An exposed strand edge offers a binder backbone hydrogen bonds, but water satisfies those too, so the binder must also suit the side chains nearby. On this target, the metal-binding domain-containing protein of the mycothiol-dependent maleylpyruvate isomerase family from Actinomycetota, those mix charged groups with nonpolar helical surface. Nothing here was measured: every structure and effect is a computed prediction.

Target sequence: MTRSGGLTVTEAASAEPAVALLSEEWQAIAHLGAAIDDKDWDLPSECPGWSVKDLVSHMIGTERSLMGEPAPFEAPPAEHVRNPVGAANEAWVAARRAVPAPDVLAEFSDVTGRRLEQLRKMPPGRWEEVGPSPVGQVPYREFMAVRAMDCWVHEQDMRIATGRPGHMDGPVAELAMRRIASAMPYVVAKKAAAADGSVVRFELLKSPIAQVGVVVRHGRGTSQDDVADPTAEIQMDAELFWRLGCGRVSGDAALDAGIVGLRGDLDLAARVVRNMAFMI

Starting binder, a 67-residue minibinder: MTYEVDDEDGDIVVEIFYDDGSSSEYTIYDDDGNFYSSHYDKYTNTIIVRKYDEYGEYIDAVYIPAK

Backbone model:
């Protein structure tokens, strides 16, 4: 009888949930990249000015920057660049445009492997340190959760561009969907101008999260996992939800295509859909 | 377990209900009219409440462990 070699290759595991999330996400991207046909690496993504290969180069650049490398300074200007963070992102991307896709993918695996080693050795106190991030001054653990969500969104950009759907369940997909959903109190109460007493329920199909409920009181929104007696309901696939939230599709386009189910207060529901583009 | 989030005179009250009939309560004081997102994270057994300012920008999070 041959026993399977039940030994896992183990390293000292960090107690921080973000390490496992980043490990899962970076592995998913590497696996996807290995499956993408050579000709498809130059396909445009829904991120303006970036191909499928450029998305991977961007993620490489972000991790190299977090390891202390300066951005390349010779990147040419680009029309889609609007701020200093975008300029740094474009520099990392432009520096790799002449690099063959297999080499970019190999670099991704090397860089993310080195980042995981660094994160696994990080002292527990460093995870609590508040510092700068794309979402403001936050503990390092929160910054790394944002990194995992950003990478998942770019994985989904790659999947849409190449026609390879997947990874819509599990811990990283749930994290990403929850963080996009966290903008819905503001979207509903402020951007859609929902009246006090409004209760909006999102029903998300084929999704790691089934519902998000927003209650409006005192001119502000508060969300929770479930709500009773919604005044408006909005039903859509999880893919549409994150694409609307991240500005990949306009709310008007989604409504015109008839791919959003609306019930109850239809004017409010439509205003919410039209205003969902919160994260870009 | 289940939980509810209420807006009580401008403060956010999170109430947790357990299967044994017990409950607990947490209050987040808010004089500024901030926006809140909450959810139960089953992987850490924690209610995570994220706070956003009047412009929709993230401020911080409160982590409420469930028992």
């Amino acid at each position: 009888m041959t026993r399977s070699g039940g030994l896992t290759v183990t390293e000292a595991a960090s107690a921080e949930p973000a390490v496992a999330l980043l490990s899962e996400e970076w592995q998913a991207i590497a696996h996807l990249g290995a499956a993408i046909d050579d000709k498809d690496w130059d396909l445009p993504s829904e991120c303006p000015g970036w191909s499928v290969k450029d998305l991977v180069s961007h993620m490489i650049g972000t991790e190299r920057s977090l390891m202390g490398e300066p951005a390349p300074f010779e990147a040419p200007p680009a029309e889609h660049v609007r701020n200093p963070v975008g300029a740094a992102n474009e520099a990392w991307v432009a520096a790799r445009r002449a690099v063959p896709a297999p080499d970019v993918l190999a670099e991704f695996s090397d860089v993310t492997g080195r980042r995981l080693e660094q994160l696994r050795k990080m002292p527990p106190g460093r995870w609590e340190e508040v510092g700068p991030s794309p979402v403001g001054q936050v503990p390092y653990r929160e910054f790394m959760a944002v990194r995992a969500m950003d990478c998942w969104v770019h994985e989904q950009d790659m999947r849409i561009a190449t026609g390879r759907p997947g990874h819509m369940d599990g811990p990283v997909a749930e994290l990403a969907m929850r963080r996009i959903a966290s903008a819905m109190p503001y979207v509903v109460a402020k951007k859609a101008a929902a009246a006090d007493g409004s209760v909006v329920r999102f029903e998300l199909l084929k999704s790691p999260i089934a519902q998000v409920g927003v209650v409006v009181r005192h001119g502000r929104g508060t969300s929770q996992d479930d709500v009773a007696d919604p005044t408006a309901e909005i039903q859509m696939d999880a893919e549409l939800f994150w694409r609307l939230g991240c500005g990949r599709v306009s709310g008007d386009a989604a409504l015109d295509a008839g791919i959003v189910g609306l019930r109850g207060d239809l004017d409010l529901a439509a205003r919410v859909v039209r205003n969902m583009a919160f994260m870009i | 377990m289940t939980y509810e989030v209420d807006d009580e005179d401008g403060d956010i009250v999170v109430e947790i209900f357990y299967d044994d009939g017990s409950s607990s309560e947490y209050t987040i004081y808010d004089d500024d009219g901030n926006f809140y997102s909450s959810h139960y994270d089953k992987y850490t057994n924690t209610i995570i409440v994220r706070k956003y300012d009047e412009y929709g920008e993230y401020i911080d999070a409160v982590y409420i462990p469930a028992k």

The binder's fourth strand pairs with the target's backbone from Gly221 to Asp225, while its first strand and nearby loops gather around the target's Arg220. Each variant is built on and compared with the reference, the best design so far.

Y52I is likely to be detrimental to binding. Tyr52, on the binder's fifth strand, lies against the target's Ser182 and hydrogen-bonds to it. Isoleucine has no hydroxyl and rests on the target's Ala183 and Tyr186 instead, apparently a poor exchange. The binder's first strand also loses contacts.

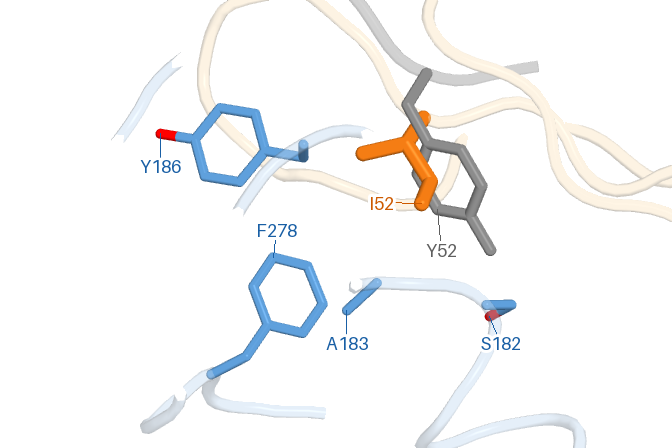
Y52I near the target's Ser182, Ala183 and Tyr186, with the old side chain gray, the new one orange and target residues blue. The close-ups each come from a single predicted structure, whose polar contacts are dashed; only those that persist from model to model count as bonds in the text.

There is reason to expect that N34P, Y36R and Y55D together make binding much weaker. In the reference, the backbones of loop residues Asn34 and Tyr55 bond to the target's Arg220 and Tyr186 respectively, and Tyr36 joins the strand pairing. The variant has no reliable placement, so the cause is unclear.

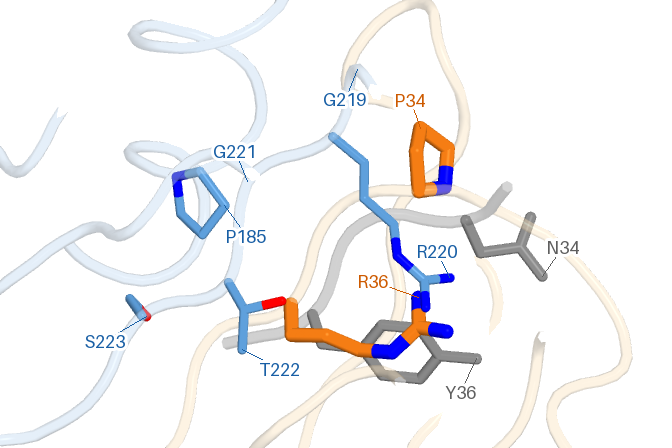
Y36R and N34P overlaid on the reference pose, near the target's Arg220, Gly221 and Thr222.

Grafting G10I, Y52W and G56K onto the reference greatly loosens its predicted grip. The binder's Gly10 makes a backbone bond to the target's Arg220, and Gly56 only grazes the target. Replacing glycines may strain these loops, and tryptophan removes the Tyr52 hydroxyl, but no dependable complex emerges to separate these possibilities.

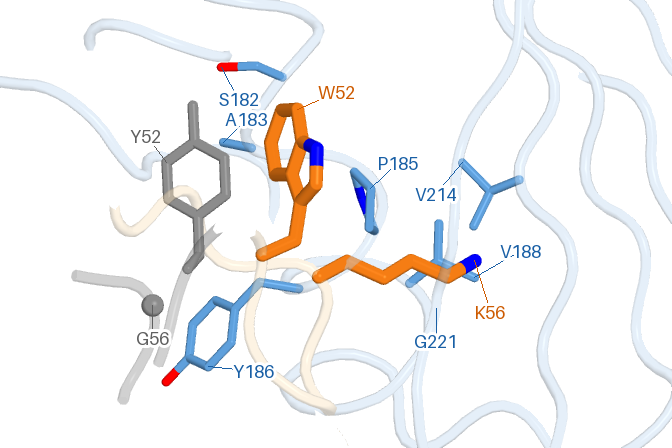
G56K and Y52W overlaid on the reference pose, near the target's Ser182, Pro185 and Tyr186.

D7R is predicted to leave a far poorer binder. Asp7, on the first strand, forms a salt bridge with the target's Arg220, hydrogen-bonds to His218 and leans on Arg217. The new pose is uncertain, but a positive charge beside these arginines plausibly turns attraction into repulsion.

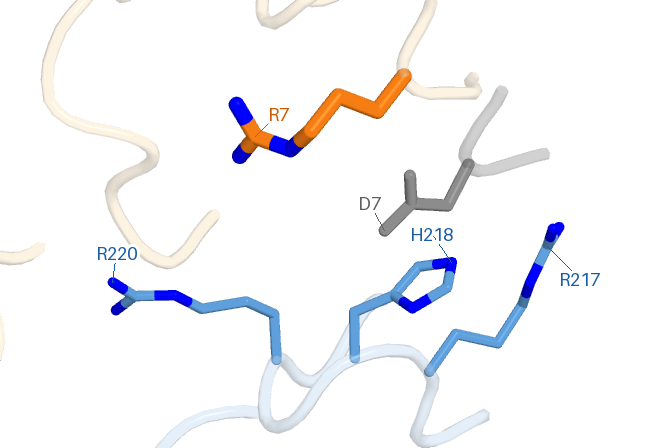
D7R beside the target's Arg217, His218 and Arg220.

D7A also makes for a much worse binder in the model, with no settled pose. Alanine adds neither charge nor bulk, so repulsion cannot be the whole story at this position. The missing carboxylate itself seems to matter.

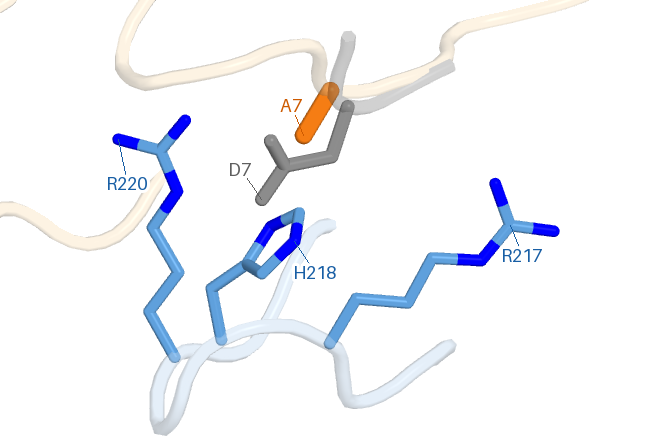
D7A overlaid on the reference pose, beside the target's Arg217, His218 and Arg220.

F35W is likely to hinder binding. Phe35, on the binder's fourth strand, nestles among the target's Pro185, Tyr186, Ala189 and Lys190, with Arg220 and Gly221 alongside. The larger indole may not fit this largely nonpolar hollow, though its placement is unresolved.

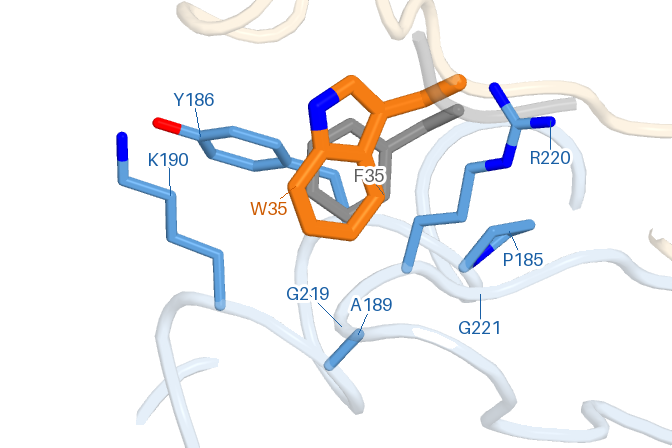
F35W among the target's Pro185, Tyr186, Ala189 and Lys190.

Y36R with Y55D can be expected to weaken binding greatly, and again the docking is uncertain. Both replace an aromatic ring with a charge, one over the target's Thr222 and one by its Tyr186. The earlier loss therefore did not require N34P, but these two substitutions remain entangled.

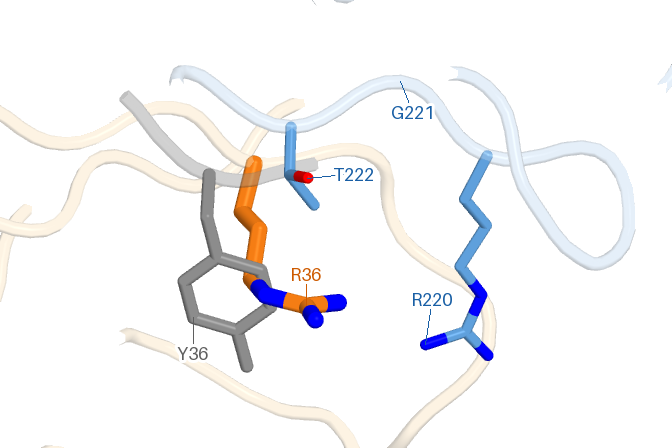
Y36R near the target's Arg220, Gly221 and Thr222.

Adding G10F and I12L sharply loosens the modelled grip. The binder's Gly10 and its second-strand Ile12 both touch the target's Arg220. No trustworthy pose results, but both variants that enlarge Gly10 fare badly, hinting that this loop needs glycine's small size or flexibility.

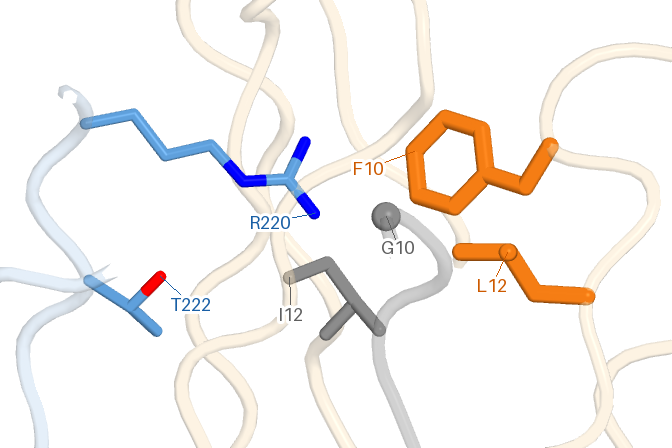
I12L and G10F overlaid on the reference pose, near the target's Arg220 and Thr222.

D7E, E54Q and Y63A are predicted to leave a much poorer binder, without a well-defined complex. Position 7 keeps its charge. The binder's Glu54, whose backbone bonds to the target's Lys190, becomes neutral, and Tyr63 loses the hydroxyl that can bond to the target's Glu142. Any of these could contribute.

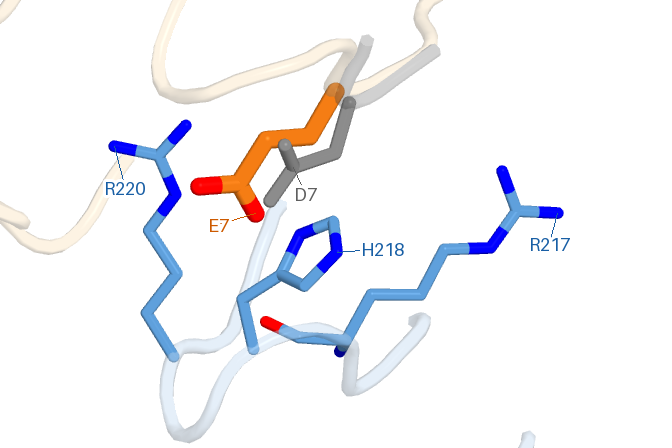
D7E overlaid on the reference pose, beside the target's Arg217, His218 and Arg220.

E57Q makes for a better binder in the prediction and is carried forward. Neither residue at this loop position holds a steady target contact, and the binder's Ser37 even loses its hydrogen bond to the target's Ser223. Removing a charge from a very acidic binder may help, but the contacts do not explain the gain.

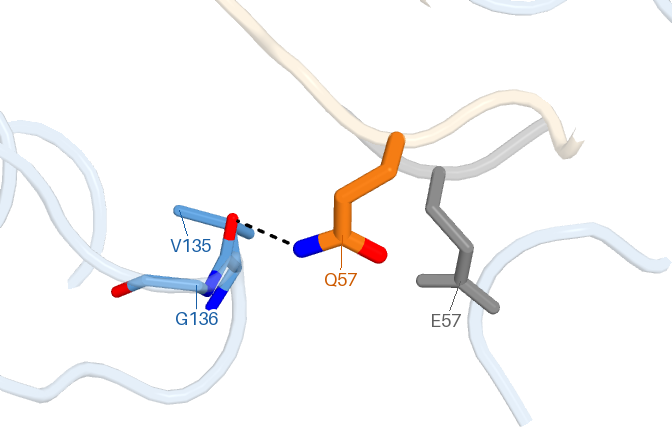
E57Q with the target's Val135 and Gly136.

D7E with Y36R is likely to benefit binding, and both enter the reference. The binder's Glu7 keeps the salt bridge to the target's Arg220 but gives up the contacts with Arg217 and His218. Its Arg36 preserves the strand pairing, adds a hydrogen bond to the target's Thr222 and lies against Arg220 despite their like charges. Neither earns the credit alone, but both can evidently be accommodated.

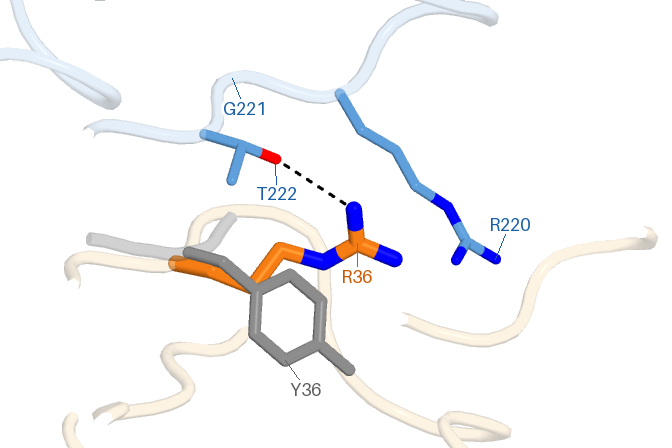
Y36R alongside the target's Arg220, Gly221 and Thr222.

There is reason to expect that N34P with Y55D makes binding much weaker. The binder's Pro34 keeps the backbone bond to the target's Gly221, and Asp55 makes one to Tyr186, which the tyrosine now only brushes. Farther away, the binder's Tyr3 lets go of the target's Gln224 and Asp225. The local contacts explain little, but every variant containing Y55D has fared badly.

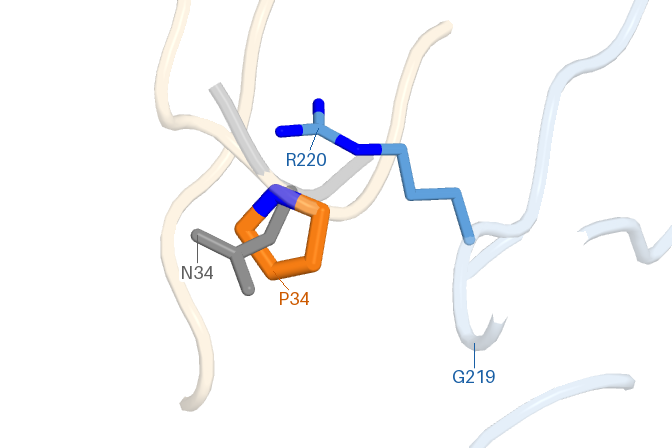
N34P next to the target's Gly219 and Arg220.

Grafting E7D, E8K and N34P onto the reference improves its predicted grip, and all three are kept. The restored Asp7 holds the salt bridge and again leans on the target's Arg217, while Lys8 makes no lasting contact. Pro34 rests against the target's Arg220, still bonds to Gly221 and may stiffen the loop leading into the paired strand. The credit cannot be divided, but proline's success here deepens the suspicion on Y55D.

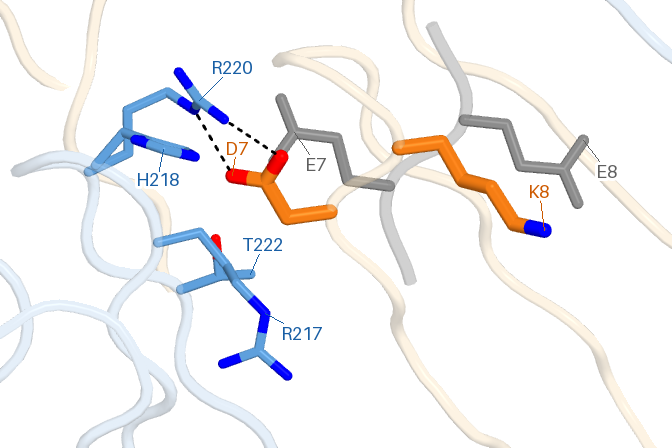
E7D and E8K near the target's Arg217, His218 and Arg220.

Y26L with Y29L is predicted to leave binding about the same, so the reference stands. These positions, in the binder's third strand and the following loop, have no steady target contact before or after, which probably accounts for the tolerance.

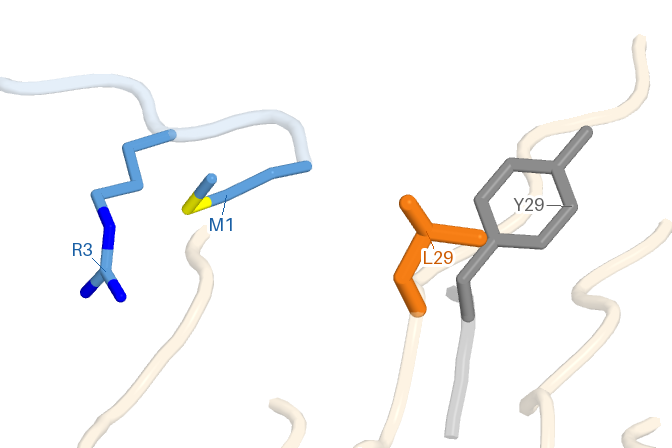
Y29L with the target's Met1 and Arg3.

R36S, S38Q and K42M make for a far worse binder in the model, with no credible pose. The binder's Arg36 and Ser38 both bond to the target's strand edge, and Lys42 forms a salt bridge with its Glu174. Methionine cannot make that bridge, and the other substitutions may unsettle the pairing, but their shares are unknown.

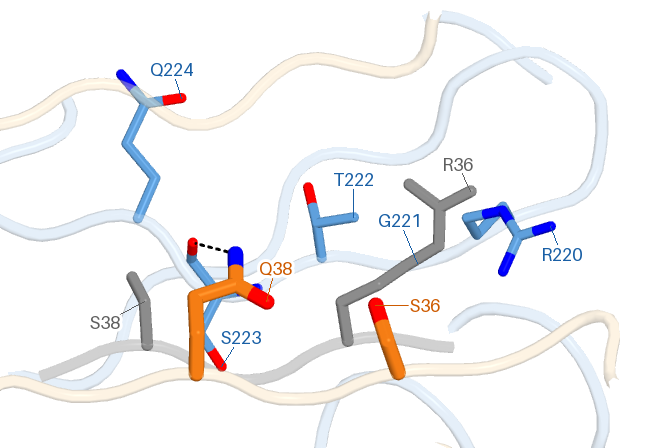
R36S and S38Q along the target's strand from Arg220 to Gln224.

E54Q with D60L is likely to be very detrimental to binding, and the placement is again unreliable. The binder's Asp60, on its sixth strand, has no steady target contact. Both variants containing E54Q fare badly, so charge near the target's Lys190 may matter, although the observed bond uses the backbone and the substitution is never tested alone.

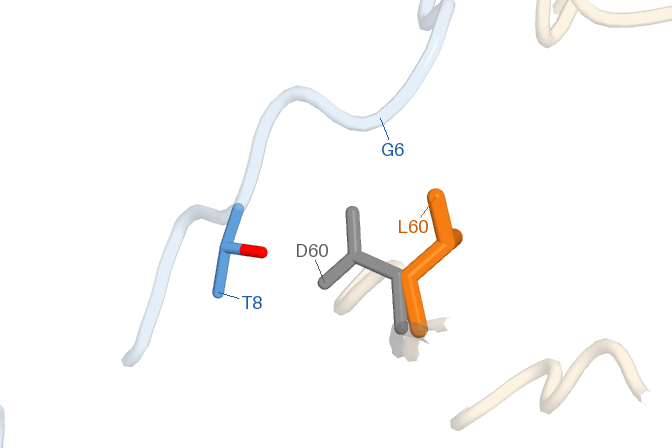
D60L overlaid on the reference pose, with the target's Gly6 and Thr8.

The best design overall carries E8K, N34P, Y36R and E57Q, with position 7 back to aspartate. It is predicted to bind far better than the start, through a confidently modelled interface.

Final binder: MTYEVDDKDGDIVVEIFYDDGSSSEYTIYDDDGPFRSSHYDKYTNTIIVRKYDEYGQYIDAVYIPAK

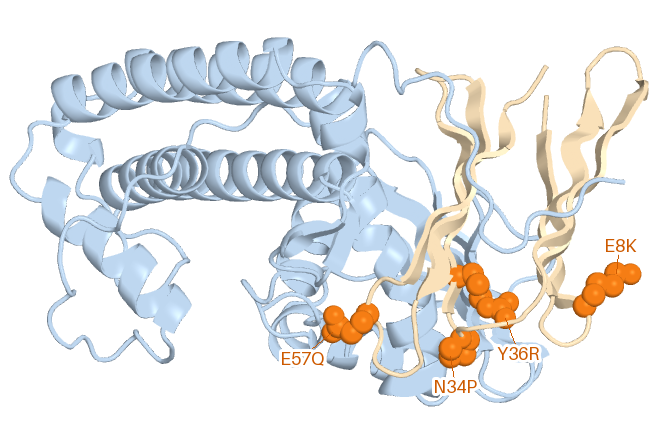
The final complex, with the target pale blue, the binder pale orange and side chains that differ from the start as orange spheres.

The predictions favor a binder whose backbone, from position 34 to 40, pairs with the target's Gly221 to Asp225. The clearest side-chain preferences are an acid at 7 for the target's Arg220, phenylalanine rather than tryptophan at 35 against Pro185 to Lys190, and tyrosine at 52 for Ser182. Glutamine is preferred to glutamate at 57, for reasons the contacts leave open.

Proline at 34 and arginine at 36 suit the site, though only combinations support them. The binder's Lys42 and Arg50 supply positive partners for the target's Glu174 and Glu142. Above all, the predictions argue against removing the acid at 7. More tentatively, they discourage enlarging Gly10, neutralizing Glu54 or placing aspartate at 55.